Engineer: The target is a DUF460 domain-containing protein from the DPANN group, possibly just one domain of it, and the binder is an 88-residue minibinder.

Target sequence: MEKILIAGIDPGTVSGYAIIDIDGNLVSLGSERELTTGDLILKIIKHGKIYAIGSDVYPCPNLTNKIATRIGVRVISPDHDLKYLEKIKIVDTYLKKQKKIIKINNKHEKDALAAALYGLKKINGLLKKIDDHLKEHNKIYLKEQVKRRVLVDNVPIVEALRELS

Starting design: DKEIEIEADDGIRVVVIKETEDDSEYIKVEVYLDDDDEPDAIVTFNENGDIVSLMFFGDDDEDFEKLVELARKLVKKILDEEEEEEED

Modelled complex:
Amino acid sequence: MEKILIAGIDPGTVSGYAIIDIDGNLVSLGSERELTTGDLILKIIKHGKIYAIGSDVYPCPNLTNKIATRIGVRVISPDHDLKYLEKIKIVDTYLKKQKKIIKINNKHEKDALAAALYGLKKINGLLKKIDDHLKEHNKIYLKEQVKRRVLVDNVPIVEALRELS
Amino acid sequence: DKEIEIEADDGIRVVVIKETEDDSEYIKVEVYLDDDDEPDAIVTFNENGDIVSLMFFGDDDEDFEKLVELARKLVKKILDEEEEEEED
């Protein structure tokens, strides 16, 4: 079953990239000097279905918008630049809860991961609504299938559950 | 949250911060290799002294290993001292 993913990008001379799934598992984290737009797209899409690209700044960088347009997804941006301490807190809180030790190797990886985590945070309300609805109907075993219908196919929660019951 | 600042030899500055999050206790060690406002490494430990988070922003992997070992020694000392106080 293909994973539903959130990407984070820190574009620049050295570009950071982070990929997490909607359950919060880290799929990929890295940075590389002088990546073309095409190279960065390939590093992102090879891991599965990208639902959105998160940004840590407002307005989001032009390169991030270009990538989002080319792969047909939206950008999730804050309404302000995330401050250094905000990003450190986001990343540290995430890392402390992982089952294995994940090393952040530079600030570009930190910023990209913070961007991805911000994107995931902004859809947590929807994910919680799905989980609560399924729990209320004793259908939590369908959560992966329902989340796919809602997030990828833009089907309302109630309709998605009805289709899969 | 408690903050303790220690200046080690060679001008390395270390800030130890005790944090509680979601009913869990952590010790965060920030290491500054120069006078910048941002640390060059952040190593976070749980209350048992295990590393749970690692961030390195420096340029040299050899520096990273030294900074982590410094953080481990400081956290071990802190935890050993707290254990002695509880027994008294």
């Amino acid at each position: 079953m293909e994973k539903i993913l959130i990407a984070g990008i820190d574009p620049g001379t050295v570009s950071g990239y982070a990929i997490i799934d909607i359950d919060g598992n880290l799929v990929s984290l890295g940075s590389e000097r002088e990546l073309t737009t095409g190279d960065l797209i390939l590093k992102i899409i090879k891991h599965g279905k990208i639902y959105a690209i998160g940004s840590d700044v407002y307005p989001c960088p032009n390169l991030t918008n270009k990538i989002a347009t080319r792969i047909g997804v939206r950008v999730i941006s804050p309404d302000h630049d995330l401050k250094y301490l905000e990003k450190i807190k986001i990343v540290d809180t995430y890392l402390k809860k992982q089952k294995k030790i994940i090393k952040i190797n530079n600030k570009h990886e930190k910023d990209a991961l913070a961007a991805a985590l911000y994107g995931l945070k902004k859809i947590n309300g929807l994910l919680k609504k799905i989980d609560d609805h399924l729990k209320e109907h004793n259908k939590i075993y369908l959560k992966e299938q329902v989340k796919r219908r809602v997030l990828v196919d833009n089907v309302p929660i109630v309709e998605a559950l009805r289709e899969l019951s | 949250d408690k903050e303790i600042e220690i200046e080690a030899d060679d001008g390395i500055r270390v800030v130890v911060i005790k944090e509680t999050e979601d009913d869990s206790e952590y010790i965060k060690v920030e290491v500054y290799l120069d006078d910048d406002d941002e640390p060059d490494a952040i190593v976070t430990f749980n209350e048992n002294g295990d590393i749970v988070s690692l961030m390195f922003f420096g340029d040299d992997d050899e520096d990273f290993e030294k900074l982590v070992e410094l953080a481990r020694k400081l956290v071990k000392k802190i935890l050993d001292e707290e254990e002695e106080e509880e027994e008294d």

How does the binder sit?

Analyst: Every structure and outcome here is computed, and none is confirmed by experiment. The binder's sheet lies against a target helix carrying Ile88, Asp92 and Lys96, with binder Met55 nestled among target Ile88, Val91, Leu95 and Ile104. On the fifth strand, binder Leu54 and Phe56 make backbone hydrogen bonds with the target loop at Ile104 and Asn106. Acidic binder residues pair with target Lys89, Lys96 and Lys97.

Engineer: The first trial puts leucine in place of Glu19, on the binder's second strand. The glutamate forms a salt bridge with target Lys96 but lies near the like charge of Asp92. Does predicted binding improve?

Analyst: No, predicted binding declines. Leucine only grazes Lys96, binder Glu21 loses its bridge to target Lys89, and binder Ser53 and Met55 slip off target Leu95. An acid beside these lysines seems worth the repulsion from Asp92, so Glu19 stays.

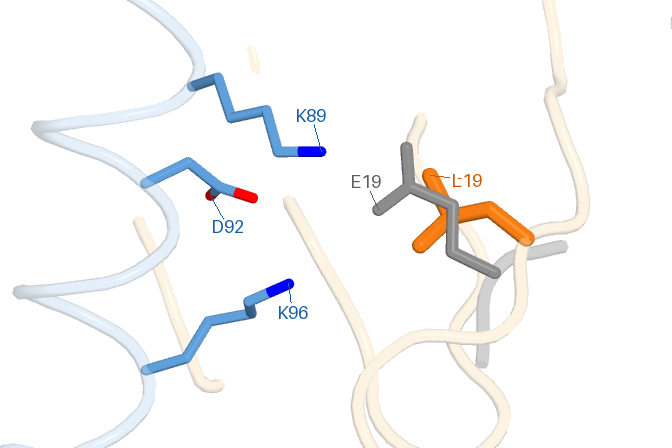
Leucine in place of Glu19 near target Lys89, Asp92 and Lys96, with the old side chain gray, the new one orange and target residues blue. Dashes in these pictures mark polar contacts in a single prediction; the discussion ignores those that don't recur across predictions.

Engineer: Next is phenylalanine in place of Lys28, on the third strand, where the lysine hardly reaches target Asp92. Does the expected affinity improve?

Analyst: Yes, expected affinity improves. The ring rests against target Ile88 and Asp92, probably covering helix surface that the flexible lysine leaves open. Binder Glu19 switches from target Lys96 to Lys89, while binder Thr44 and Ser53 lose some packing. This design becomes the parent sequence.

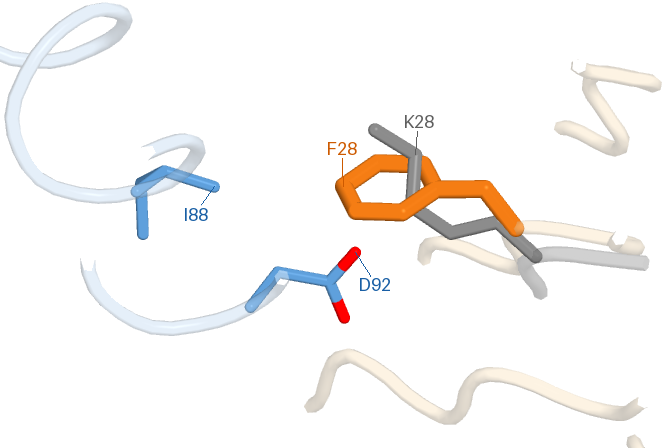
Phenylalanine in place of Lys28, with target Ile88 and Asp92.

Engineer: Now take leucine in place of Phe57, a binder loop residue touching target Ile88, Asn106, Lys107 and Lys110. True or false: the model has it binding less well than the parent sequence.

Analyst: False; it is predicted to bind about as well. Leucine keeps only the Lys110 contact. Binder Phe56 gains target Asn105, and binder Phe64 leaves target Lys103. The ring's wider reach appears dispensable, but the change is not kept.

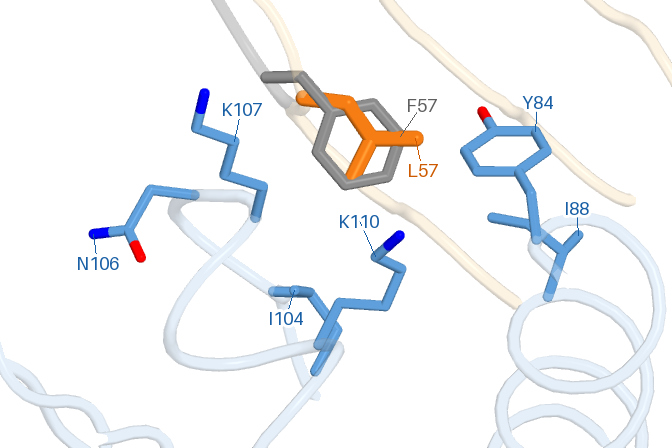
Leucine in place of Phe57, with target residues including Ile88, Asn106, Lys107 and Lys110.

Engineer: Phe64, on the binder's helix, leans on target Lys103. Say what glutamate in place of Phe64 does to the interaction.

Analyst: Nothing notable; the modelled interaction holds. Glutamate still lies against Lys103 and adds a salt bridge, while binder Leu54 loses target Ile101. Gain and loss may cancel, and the parent sequence stands.

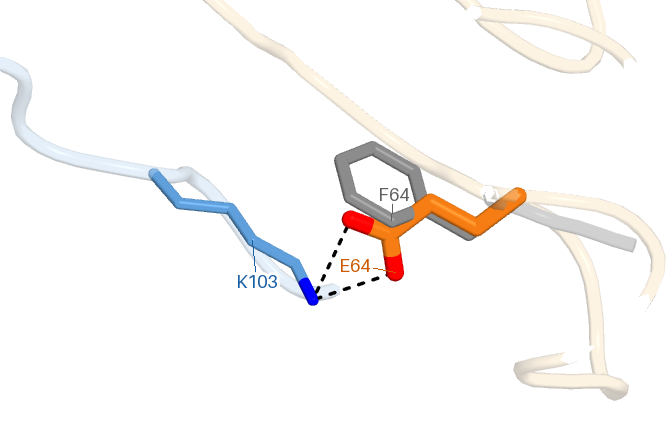
Glutamate in place of Phe64, beside target Lys103.

Engineer: This trial pairs leucine in place of Phe28 with tyrosine in place of Phe56. Phe28 covers target Ile88 and Asp92, and Phe56 bonds through its backbone to target Ile104 and Asn106. Is binding improved over the parent sequence?

Analyst: No, computed binding falls. Leu28 merely brushes Asp92, and Tyr56 keeps the backbone bond to Ile104 but not Asn106, although binder Glu19 regains target Lys96. Poorer helix coverage or weaker backbone pairing could be responsible. The trial cannot separate them, and neither change is kept.

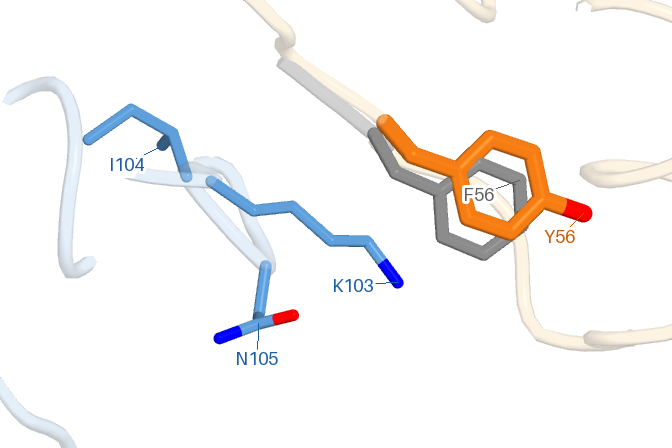
Tyrosine in place of Phe56, with target Lys103, Ile104 and Asn105.

Engineer: What about glutamine in place of Phe56 together with leucine in place of Phe57? The parent sequence has those same backbone bonds at 56, and the ring at 57 reaches from target Ile88 to Lys110. Does affinity improve?

Analyst: Yes, predicted affinity rises. Gln56 retains the backbone bonds, adds a hydrogen bond to target Lys103, and lies against Lys103 and Asn105. Leu57 touches Lys110. Since that leucine alone is neutral, the gain likely comes from glutamine's fit to this polar loop, perhaps with the leucine's help. Both changes join Phe28 in the parent sequence.

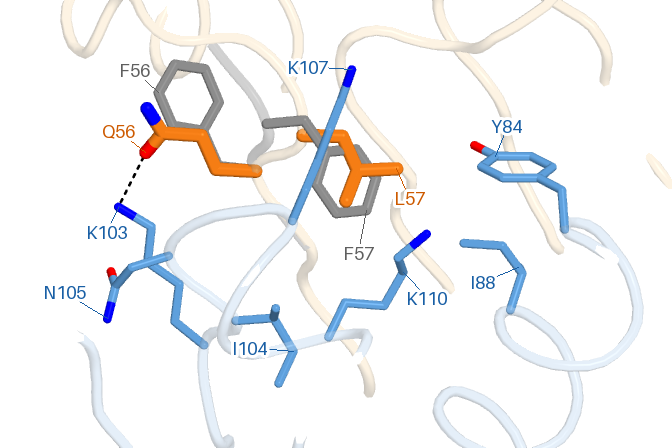
Glutamine in place of Phe56 and leucine in place of Phe57, with target residues including Lys103, Ile104, Asn105 and Lys110.

Engineer: Consider glutamate in place of Asp37, a binder loop residue with no lasting target contact. True or false: it no longer binds as well as the parent sequence.

Analyst: False; it is expected to bind just as well. The longer acid finds no partner either, which probably explains the result. Asp37 stays.

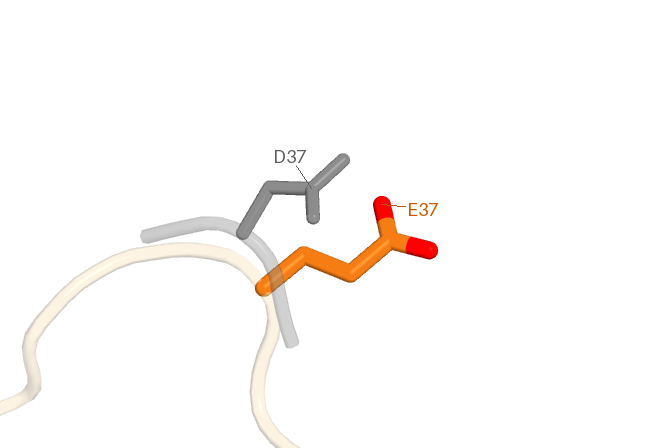
Glutamate in place of Asp37, with no target residue close enough to draw.

Engineer: Say what happens with glycine in place of Ile6, on the binder's first strand, plus leucine in place of Glu47, in a loop. Neither original residue steadily touches the target.

Analyst: The predicted interaction holds, and both positions remain out of contact. Neither change is adopted. Glycine can destabilize a strand, a cost this comparison may miss.

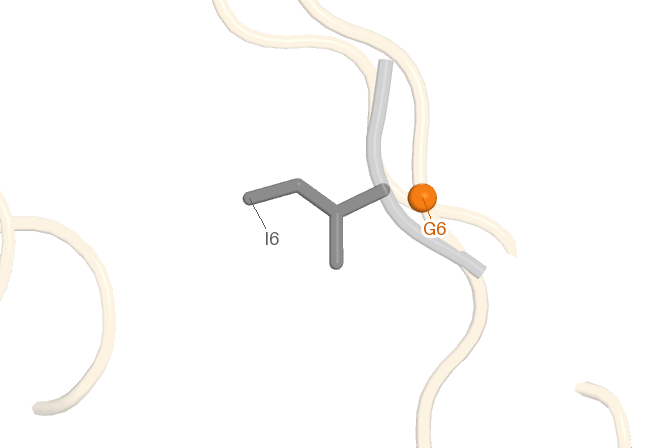
Glycine in place of Ile6, with no target residue within drawing range.

Engineer: Lys76, on the binder's helix, also has no regular contact. Does aspartate in place of Lys76 improve binding?

Analyst: No, modelled binding is on a par, so the lysine stays. Aspartate makes no steady contact and is presumably too remote to benefit from the target's lysines.

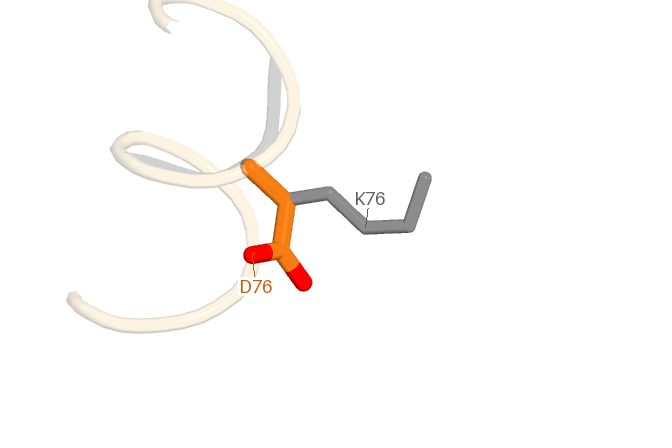
Aspartate in place of Lys76, with no target residue near enough to show.

Engineer: Glu38, in a binder loop, rests on target Tyr84. Does methionine in place of Glu38 raise affinity?

Analyst: No, computed affinity is steady. Methionine rests on Tyr84 too, so this contact seems not to need a charge. The parent sequence is unchanged.

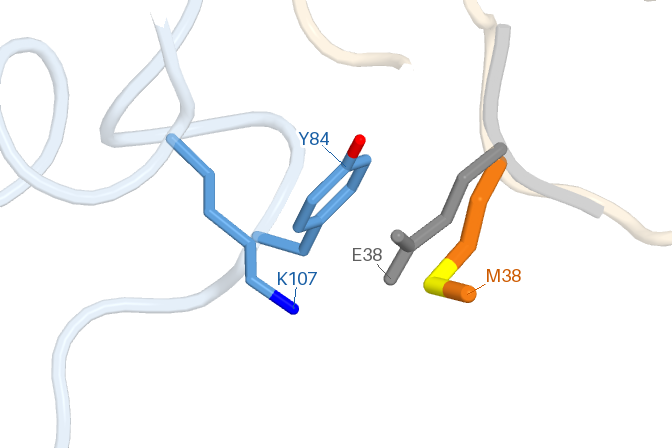
Methionine in place of Glu38, with target Tyr84 and Lys107.

Engineer: Now combine methionine in place of Glu38 with tyrosine in place of Phe64. The old residues touch target Tyr84 and Lys103, respectively. True or false: this binds less well than the parent sequence.

Analyst: True, it is predicted to bind less well. Met38 keeps Tyr84, but Tyr64 loses steady contact with the target. Hydrogen bonds from binder Gln56 to target Lys103 and from binder Ser53 to target Asp92 disappear, despite some new packing on the target helix. As methionine alone is neutral, suspicion falls on the tyrosine, which may unsettle the arrangement around Lys103. Both changes are dropped.

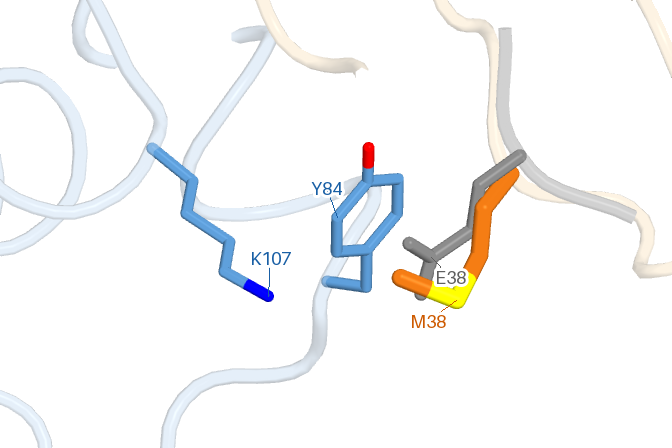
Methionine in place of Glu38, one of this trial's changes, beside target Tyr84 and Lys107.

Engineer: Return to binder Lys76, which sits clear of the target. What does glutamate in place of Lys76 do to the interaction?

Analyst: Nothing notable in the model. Like aspartate, it gains no contact, suggesting that charge here matters little. The lysine remains.

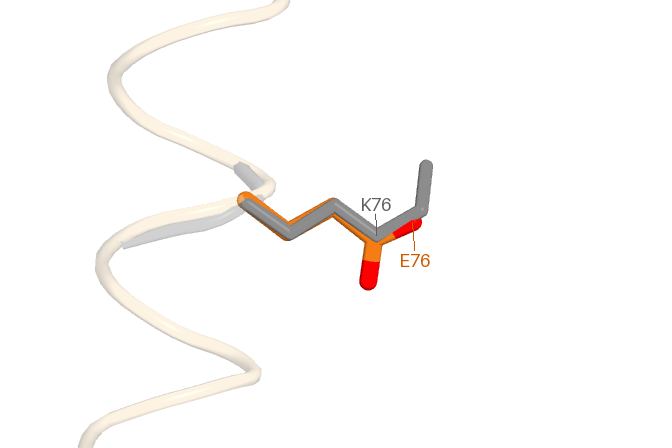
Glutamate in place of Lys76, with no target residue close enough to appear.

Engineer: And aspartate in place of Glu38, the binder residue lying on target Tyr84? Is binding any better?

Analyst: No, predicted binding is level. The shorter acid still reaches Tyr84, so the position appears tolerant of length as well as charge. Glu38 is retained.

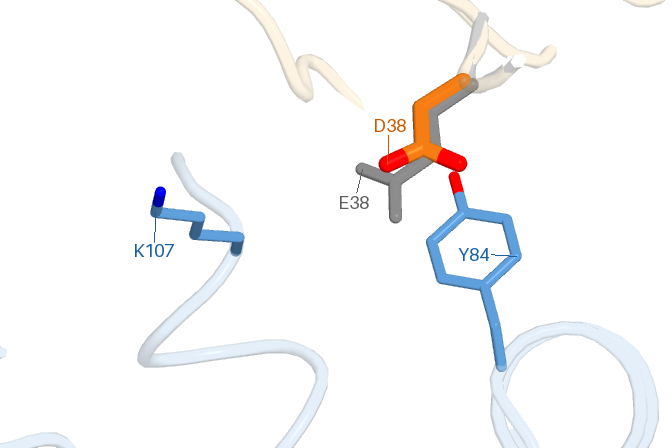
Aspartate in place of Glu38, near target Tyr84 and Lys107.

Engineer: Binder Leu57 lies against target Lys110. Does glutamate in place of Leu57 improve affinity?

Analyst: No, predicted affinity drops sharply. The model cannot place this binder reliably, so there are no contacts to explain the loss. Phenylalanine and leucine both serve here, which suggests the site prefers a nonpolar side chain despite the nearby lysines. Leu57 stays.

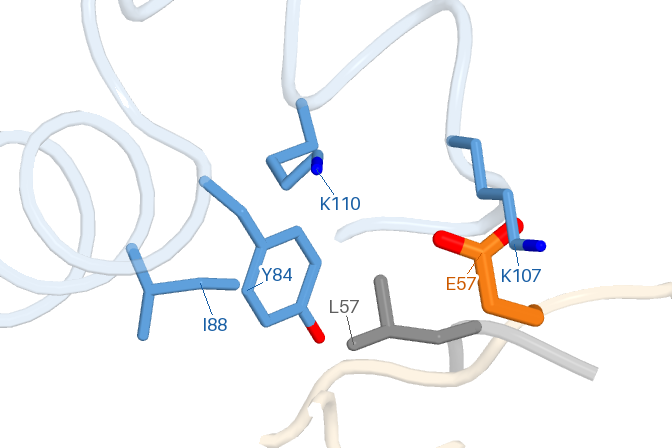
Glutamate in place of Leu57, laid onto the parent sequence's pose, with target Tyr84, Ile88, Lys107 and Lys110.

Engineer: Take tyrosine in place of Phe45, on the binder's fourth strand, with aspartate in place of Asn48, in a loop. Neither has a stable target contact. True or false: binding weakens.

Analyst: False; it is computed to bind equally well. The added hydroxyl and charge engage nothing on the target, the likely reason so little happens. Neither is carried forward.

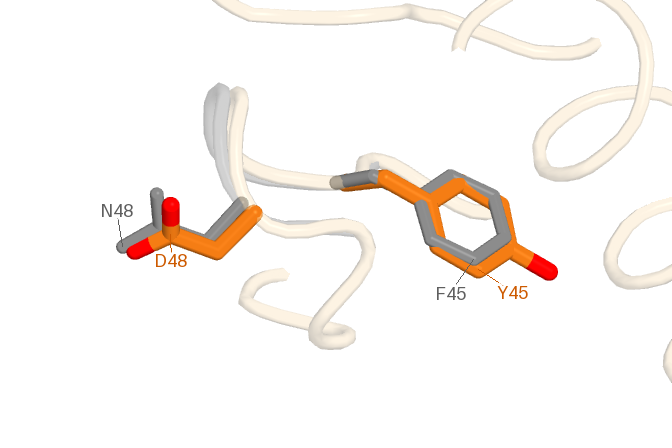
Tyrosine in place of Phe45 and aspartate in place of Asn48, with no target residue near enough to draw.

Engineer: Which design comes out best overall?

Analyst: The one with phenylalanine in place of Lys28, glutamine in place of Phe56 and leucine in place of Phe57. It is predicted to bind far better than the starting design, with a confidently modelled interface.

Final design: DKEIEIEADDGIRVVVIKETEDDSEYIFVEVYLDDDDEPDAIVTFNENGDIVSLMQLGDDDEDFEKLVELARKLVKKILDEEEEEEED

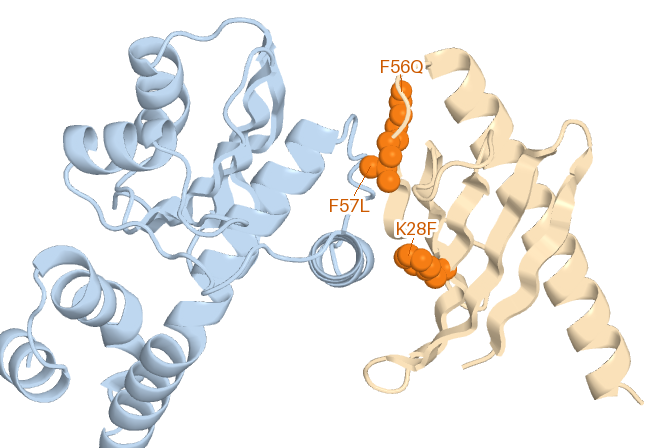
The whole final complex, with the target pale blue, the binder pale orange and the side chains that differ from the start as orange spheres.

Engineer: So what does this target want from a binder?

Analyst: The predictions favor an aromatic ring at binder position 28, over target Ile88 and Asp92, and an acid at 19, among target Lys89 and Lys96. They favor backbone pairing of positions 54 and 56 with the target loop, glutamine at 56 bonding to target Lys103, and a nonpolar residue at 57. Position 64 accepts phenylalanine or glutamate, both touching Lys103, and 38 is permissive.

Binder Met55 in its nonpolar patch, Thr44 and Ser53 bonding to target Asp92, and Glu21 and Asp22 pairing with target lysines also carry the modelled interface, though no trial varies them. The changes away from the interface bring no predicted gain. The predictions argue against leucine at 19, the pairing of Leu28 with Tyr56, probably tyrosine at 64, and above all glutamate at 57.